The target is peptide chain release factor N(5)-glutamine methyltransferase from Eubacteriales.

Target sequence: MPRPDTEPLVEEIIELTKDKKMLNIVDIGTGSGAISVSLAKYIDNCHVYSLDISEKALSIGKKNAISNKVNSKIDFIESNLFSGIKDKNIKLDLIVSNPPYIRKKDIDTLHTQVKDYEPYIALEGGEDGLDFYRSITKESVCYLKDGGILAFEVGHDQAKDVYDIMKDNGYSKIYTKKDLQGIDRVVIGYKL

Starting nanobody, numbered sequentially along the chain: QVQLVESGGGLVQAGGSLRLSCAASGFTFSLLMTWWYRQAPGKEREWVAAIEYDGAYTWYADSVKGRFTISRDNAKNTVYLQMNSLKPEDTAVYYCNVLTRSRSRGVEDYWGQGTQVTVSA

Predicted starting complex, target first:
């Protein structure tokens, strides 16, 4: 029976934050809440804002937080990227995301019935699979404290492109973390 | 097709003021969140301020909060950065930046050419 391993993203965040006292964290595109629940479980003094556009995903995330006894540490918020927190005047220590990175060519068989210009269109990752990374990185500078961390899980062969996206938006000390197979899976950057 | 042109830079004494403009063309600018960045010689690009498409929300880097004000006039497709109480450490090239989202082209990042601000002691 395969046992889930700690994701390289979650492991790296826990290591980076082990000496910090109080953390405000956002998980963009939280899905079932796996990252949020793991961070809330292993980081003693944190509060997590778990954001997703899908109410169904948030409902699942809430159930998972309760099952893991971390629900008091997590707010689940319906949000298009950061929209659900923009009026909360929050300064964040960490933004984390494992966004969908499906390339357009991998979706071409799907029916799409949206207009060319709609701000709430579910992102498909774009032609190169990077649209979520571009959007999250660009908006993140408005919400992170100086010294705050932006952390992504990345797909196969995306690490360099995500590194460059962060660099172009003023992030520094940018590095990658590999999984056990030696594949770059995590990109970390610091605001200033 | 999107073009951004910054203007309003120049030389100013410490404690003085400048107003930067970012004029946009070639897209529906009134739908775009806009960022100001700056880059001093030998330093990495640094975020300064941002404004939501309708102006309802603004954000500022800690280093400029209380001194700089971002605003917009969507009828003129222009975003402004009013810079007061300028310090020599504000010396940089200032860039405006937008991110477009469309179904046909996805997410695209557009930068202006920049305008130089020099603050003398």
């Amino acid at each position: 029976m395969p046992r889930p391993d700690t994701e390289p993203l979650v492991e790296e965040i826990i290591e980076l934050t082990k000496d910090k006292k109080m953390l405000n964290i956002v998980d963009i595109g939280t899905g079932s809440g796996a990252i949020s629940v793991s961070l809330a479980k292993y980081i003693d003094n944190c509060h997590v804002y778990s954001l997703d556009i899908s109410e169904k995903a948030l409902s699942i995330g809430k159930k998972n937080a309760i099952s893991n006894k971390v629900n008091s540490k997590i707010d689940f918020i319906e949000s298009n990227l950061f929209s659900g927190i923009k009026d909360k005047n929050i300064k964040l220590d960490l933004i984390v995301s494992n966004p969908p990175y499906i390339r357009k060519k991998d979706i071409d068989t799907l029916h799409t019935q949206v207009k060319d210009y709609e701000p709430y269109i579910a992102l498909e990752g774009g032609e190169d699979g990077l649209d979520f990374y571009r959007s999250i990185t660009k908006e993140s500078v408005c919400y992170l404290k100086d010294g705050g961390i932006l952390a992504f899980e990345v797909g196969h062969d995306q690490a360099k492109d995500v590194y460059d996206i962060m660099k172009d938006n003023g992030y520094s000390k940018i590095y990658t973390k590999k999984d056990l197979q030696g594949i770059d899976r995590v990109v970390i950057g610091y605001k200033l | 097709q999107v073009q951004l042109v910054e203007s309003g830079g120049g030389l100013v004494q410490a404690g003085g003021s400048l107003r930067l403009s970012c004029a946009a063309s070639g897209f529906t600018f009134s739908l775009l969140m806009t960022w100001w960045y700056r880059q001093a010689p030998g330093k990495e690009r640094e975020w300064v301020a941002a404004i939501e498409y309708d102006g309802a929300y603004t954000w500022y880097a800690d280093s400029v909060k209380g001194r700089f004000t971002i605003s917009r006039d969507n009828a003129k497709n222009t975003v402004y950065l009013q810079m007061n109480s300028l310090k020599p450490e504000d010396t940089a090239v200032y860039y405006c930046n937008v991110l477009t989202r469309s179904r046909s082209r996805g997410v695209e990042d557009y930068w202006g050419q920049g305008t130089q601000v020099t603050v003398s002691a």

All structures and binding changes here come from computer predictions for each variant, not from measurements.

## Step 1: Leu31Ile

The binder's Leu31, in CDR1, has no consistent contact with the target. Would Leu31Ile be expected to raise or lower binding? Raise it, most likely, and this becomes the working design.

Ile31 makes no consistent contact either, and the binder's Arg101 loses a hydrogen bond to target Ser135. The contacts do not explain the gain.

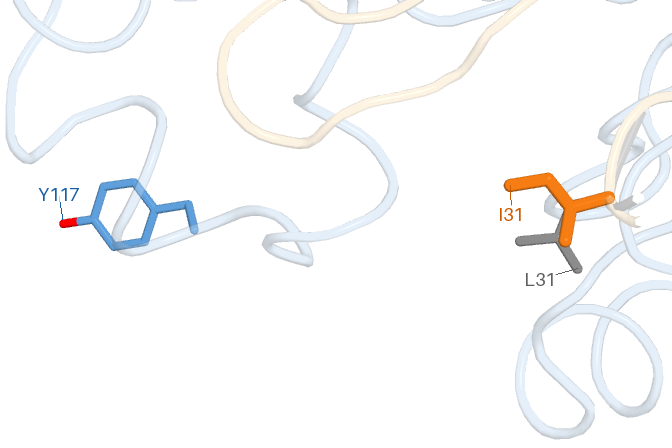
Leu31Ile near target Tyr117, with the old side chain gray, the new one orange and target residues blue. Only one of the repeated predictions is pictured each time, with dashes for its possible hydrogen bonds; the text goes by what most predictions agree on, which may be fewer bonds.

## Step 2: Glu52Arg, Tyr57Val and Val107Gln

In CDR2, Glu52 forms a salt bridge with target Lys86, and Tyr57 rests against Lys86 and Asp87. In CDR3, Val107 lies against target Asp131 and Arg134, its backbone hydrogen-bonded to Asp131. With all three mutated, does predicted binding go up, go down or stay flat? Down, a long way.

No reliable binding arrangement emerges. Arginine would put a positive charge beside Lys86, and valine offers less surface than tyrosine, but no single mutation can be blamed.

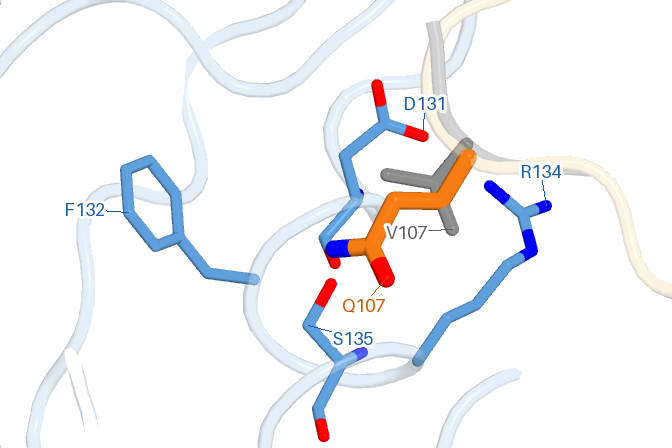
Val107Gln laid onto the earlier pose, with target Asp131, Arg134 and Ser135.

## Step 3: Gly106Tyr

The binder's Gly106, in CDR3, only grazes target Asp131. Does Gly106Tyr weaken the modelled interaction? Yes, severely.

The model cannot place this variant with confidence. A large ring may not fit here, or the loop may need a backbone shape that tyrosine adopts poorly.

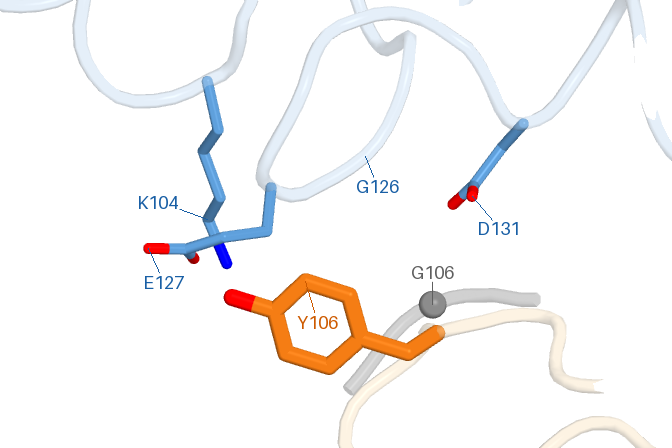
Gly106Tyr laid onto the earlier pose, with target Gly126, Glu127 and Asp131.

## Step 4: Leu99Tyr and Arg101Tyr

In CDR3, Leu99 leans on target Lys138, and Arg101 pairs with target Glu139. Should tyrosines at both positions raise or lower predicted binding? Lower it, most likely, and by a lot.

The complex becomes uncertain. Losing the charge pair could be responsible, as could crowding near Lys138.

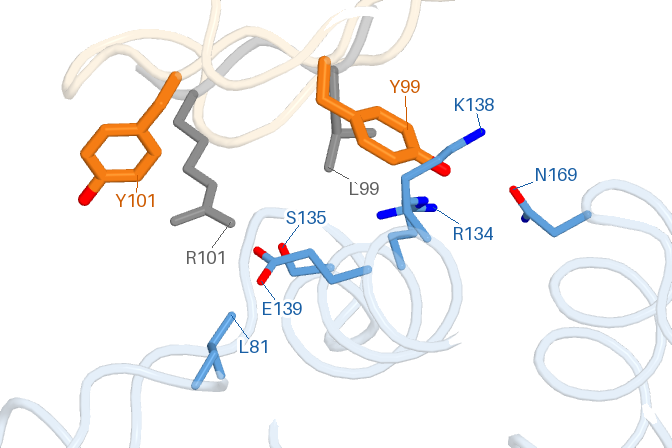
Leu99Tyr and Arg101Tyr laid onto the earlier pose, with target Ser135, Lys138 and Glu139.

## Step 5: Glu52Asp, Gly106Asn and Val107Leu

The binder's Glu52 pairs with target Lys86, Gly106 brushes Asp131, and Val107 touches Asp131 and Arg134. Up, down or flat: where do these mutations take computed binding? Up, and all three join the working design.

Asp52 keeps the salt bridge. Asn106 hydrogen-bonds to the backbone of target Glu127 and Asp128, and also bonds to and lies against the Asp128 side chain. Leu107 retains the backbone bond and side-chain contact with Asp131 but leaves Arg134.

The binder shifts, too. Its Arg101 gains a salt bridge with Asp131, while its framework residues Tyr37 and Arg45 release target Asn169 and Asp168, respectively. Asparagine's compact amide plausibly suits the target's acidic loop, though the gain belongs to the mutations as a set.

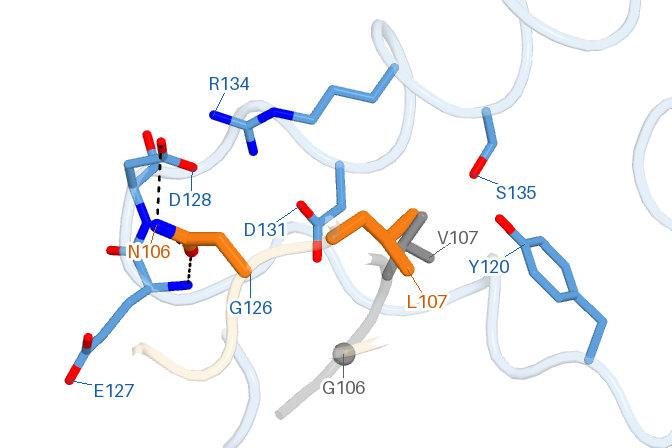
Gly106Asn and Val107Leu with target Glu127, Asp128, Asp131 and Arg134.

## Step 6: Asn97Glu

The binder's Asn97, in CDR3, hydrogen-bonds to target Lys138. Is Asn97Glu predicted to weaken the interaction? Yes, greatly.

An acid beside a lysine sounds attractive, yet no dependable complex results. The binder's Asp109 already pairs with Lys138, so a longer, charged side chain may crowd the site or bury a charge it cannot satisfy.

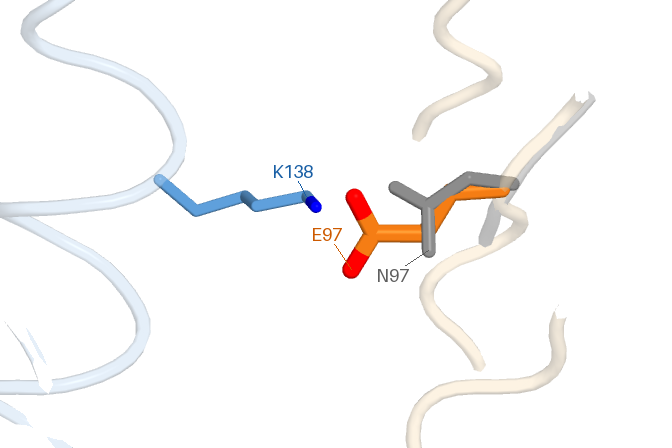
Asn97Glu laid onto the earlier pose, with target Lys138.

## Step 7: Arg105Asp, Asn106Arg and Leu107Pro

In CDR3, Arg105 rests on target Glu127, Asn106 bonds to Glu127 and Asp128, and the Leu107 backbone bonds to Asp131. Would mutating this whole stretch be expected to raise or lower binding? Lower it, and sharply.

The model finds no convincing fit. Aspartate brings negative charge toward an acidic loop, arginine replaces a well-bonded amide, and proline has no backbone NH to donate. Any of these could contribute.

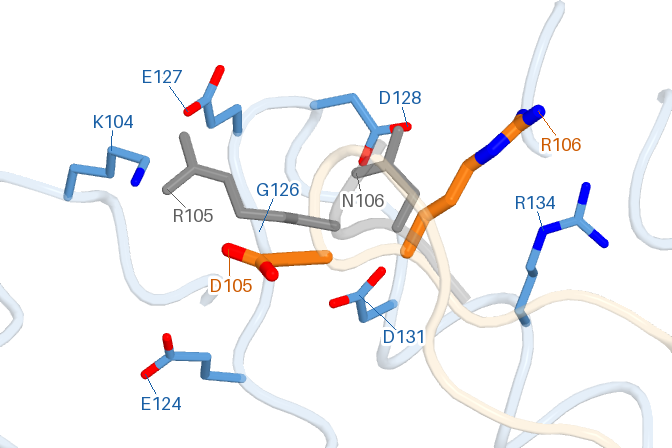
Arg105Asp and Asn106Arg with target Glu127, Asp128 and Asp131.

## Step 8: Trp35Ser and Asn97Glu

The binder's Trp35, in CDR1, covers target Lys138 and Glu139, while Asn97 bonds to Lys138. Does this pair of mutations send predicted binding up, send it down or leave it flat? Far down.

The binder's position is unresolved. Serine gives up a broad aromatic surface, but Asn97Glu alone has a similar outcome, so we cannot tell what the tryptophan is worth.

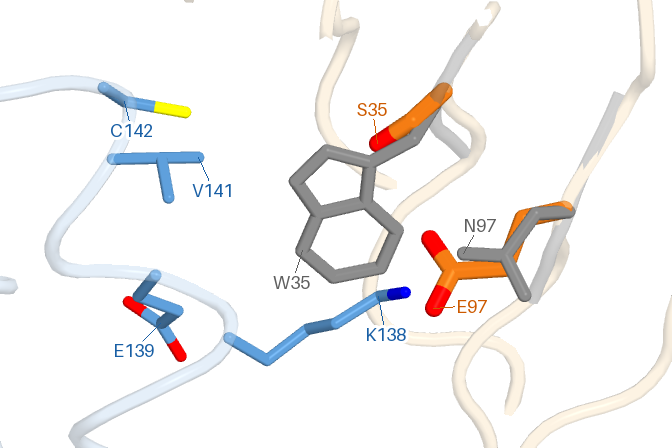
Trp35Ser and Asn97Glu laid onto the earlier pose, with target Lys138 and Glu139.

## Step 9: Leu107Tyr

The binder's Leu107 meets target Asp131 through both backbone and side chain. Does Leu107Tyr weaken the computed interaction? Yes, markedly.

No trustworthy placement remains. Valine and leucine are both accommodated here, so the longer, rigid ring may be too bulky to let the backbone stay near Asp131.

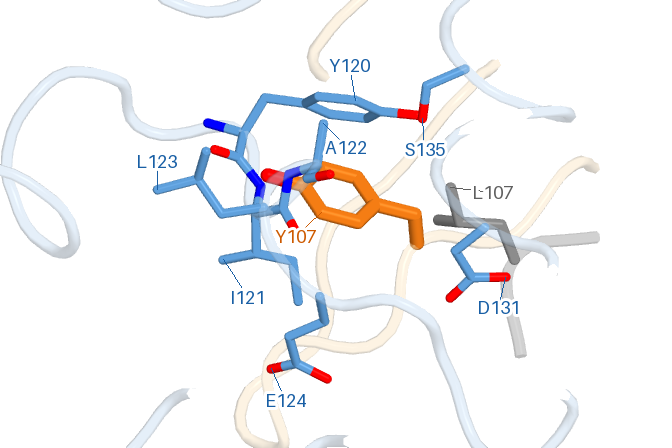
Leu107Tyr laid onto the earlier pose, with target Tyr120, Asp131 and Ser135.

## Step 10: Tyr53Phe

The binder's Tyr53, in CDR2, makes only glancing contact with target Glu118. Is Tyr53Phe likely to raise or lower binding? Neither; predicted binding stays about the same, and the working design keeps tyrosine.

Phe53 has no regular partner on the target, which suggests that the hydroxyl contributes little.

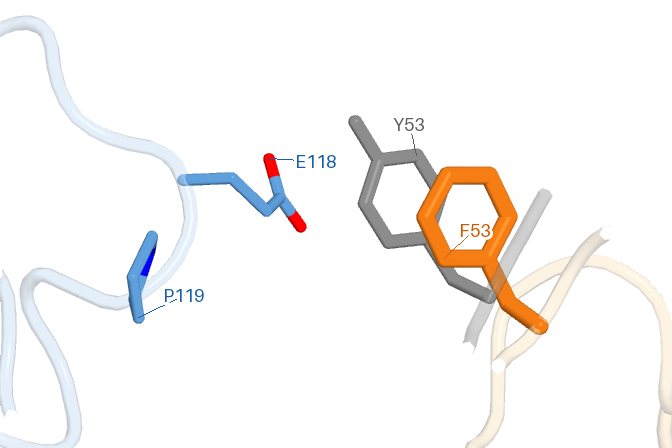
Tyr53Phe with target Glu118 and Pro119.

## Step 11: Leu107Arg

We return to the binder's Leu107, which sits against target Asp131. Up, down or flat: what does Leu107Arg do to modelled binding? Down, steeply.

The model settles on no clear complex, despite the nearby acid. The binder's Arg101 already pairs with Asp131, and target Arg134 is close. Together with the tyrosine result, this suggests that the position prefers a modest aliphatic side chain.

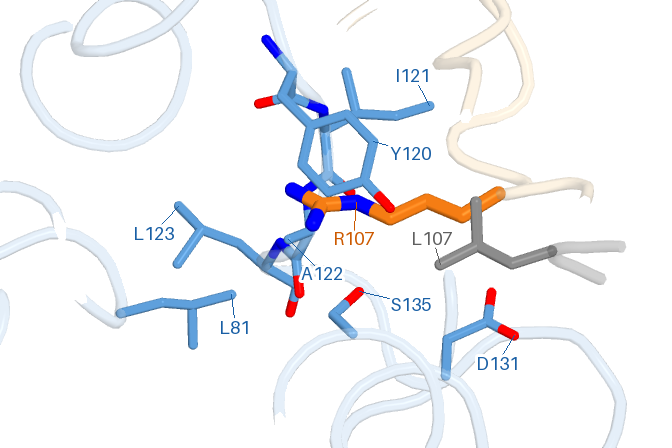
Leu107Arg laid onto the earlier pose, with target Tyr120, Asp131 and Ser135.

## Step 12: Ala50Val

The binder's Ala50, in CDR2, just reaches target Cys142. Would Ala50Val be predicted to weaken the interaction? Yes, drastically.

The docking becomes unreliable. Light contact need not mean spare room: valine's branches may disturb the binder's Trp47 and Trp59, which meet the same cysteine in the starting design.

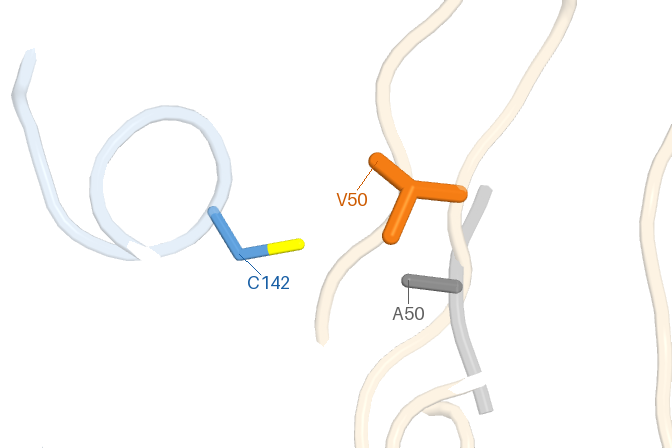
Ala50Val with target Cys142.

## Step 13: Asp52Glu, Tyr57Leu and Asp109Glu

The binder's Asp52 pairs with target Lys86, Tyr57 lies along Lys86 and Asp87, and Asp109 in CDR3 pairs with Lys138. Should these mutations raise or lower predicted binding? Lower it, most likely.

The binder docks differently. Glu52 now hydrogen-bonds to target Thr176 and pairs with Lys178, but sits near the like charge of Asp184. Leu57 skims Ala159, Lys160 and Asp184, and Glu109 rests on Lys173. Since glutamate at 52 suits the original site in earlier designs, suspicion falls more on the lost ring at 57 or the longer acid at 109.

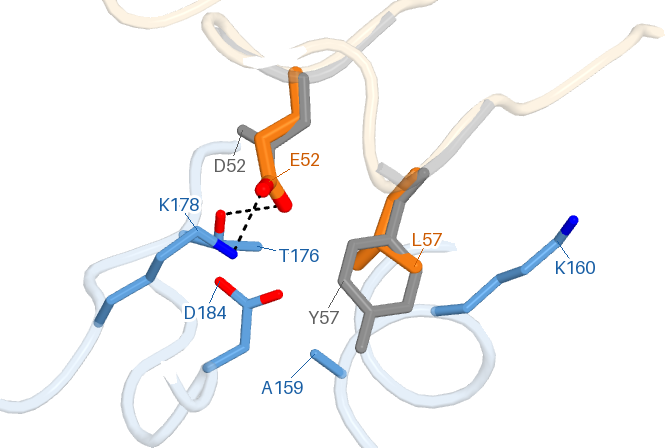
Asp52Glu and Tyr57Leu, with the old binder laid onto the new pose, near target Lys160, Thr176, Lys178 and Asp184.

## Step 14: Trp35Ser, Arg101Leu and Leu107Asn

The binder's Trp35 lies over target Lys138 and Glu139. Arg101 pairs with target Asp131 and bonds to the Ile121 backbone, and Leu107 also holds Asp131. With these three replaced, is computed binding up, down or flat? Down, by a wide margin.

No credible complex is found. An aromatic surface, a positive charge and an aliphatic side chain disappear together, so their effects cannot be separated.

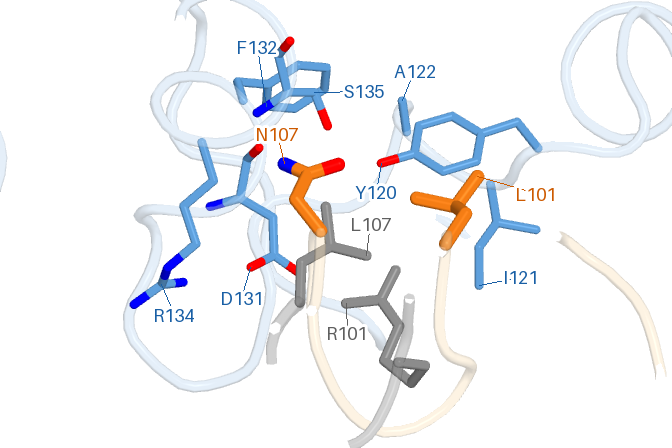
Arg101Leu and Leu107Asn laid onto the earlier pose, with target Ile121, Asp131 and Arg134.

## Step 15: Leu32Ile and Arg105Gly

The binder's Leu32, in CDR1, has no lasting target contact, and Arg105 leans against target Glu127. Does this pair of mutations weaken the predicted interaction? No, it tightens, and both are kept.

Ile32 likewise makes no lasting contact, while Gly105 forms a backbone-to-backbone hydrogen bond with Glu127. Glycine's flexibility may let CDR3 settle against the target loop, although an indirect contribution from Ile32 is possible.

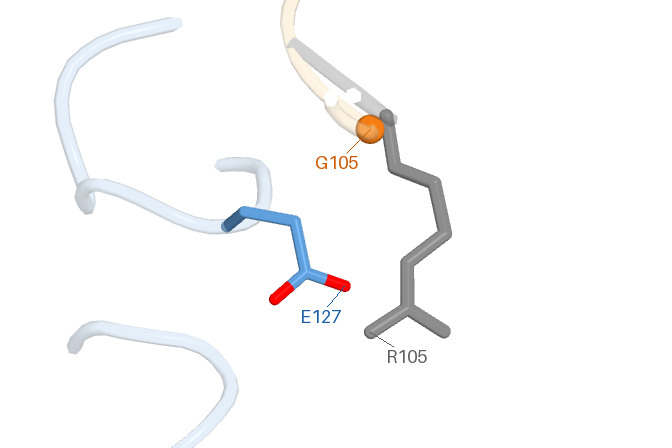
Arg105Gly with target Glu127.

## What the target asks of a binder

The best design carries Leu31Ile, Leu32Ile, Glu52Asp, Arg105Gly, Gly106Asn and Val107Leu. Its interface is modelled with confidence, and its predicted binding is far better than the starting nanobody's.

Final sequence: QVQLVESGGGLVQAGGSLRLSCAASGFTFSIIMTWWYRQAPGKEREWVAAIDYDGAYTWYADSVKGRFTISRDNAKNTVYLQMNSLKPEDTAVYYCNVLTRSRSGNLEDYWGQGTQVTVSA

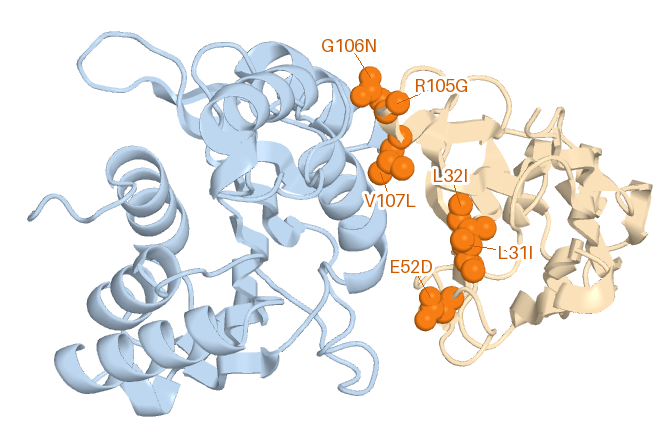
The whole final complex, with the target pale blue, the binder pale orange and side chains that differ from the start as orange spheres.

At the target's acidic Glu127–Asp128 loop, the predictions favor hydrogen bonding from a flexible binder Gly105 and a compact, polar Asn106. At target Asp131, they favor a positive Arg101 and an aliphatic Leu107, whose backbone bonds to both Asp131 and Arg134.

Farther along that target helix, Lys138 takes hydrogen bonds from binder Tyr37 and neutral Asn97, a salt bridge from Asp109, and nonpolar contact from Trp35 and Leu99. The binder's Met33 and Trp35 cover target Glu139, while Trp47 and Trp59 flank Cys142. In the neighboring target loop, Lys86 is met by an acid at binder position 52 and an aromatic ring at 57. Several of these residues are never varied alone, so their importance is inferred from contacts.

The predictions disfavor tyrosine at binder position 106, tyrosine or arginine at 107, glutamate at 97, and even the small increase from alanine to valine at 50. Against this target, they favor side chains that fit the available space over extra bulk or charge.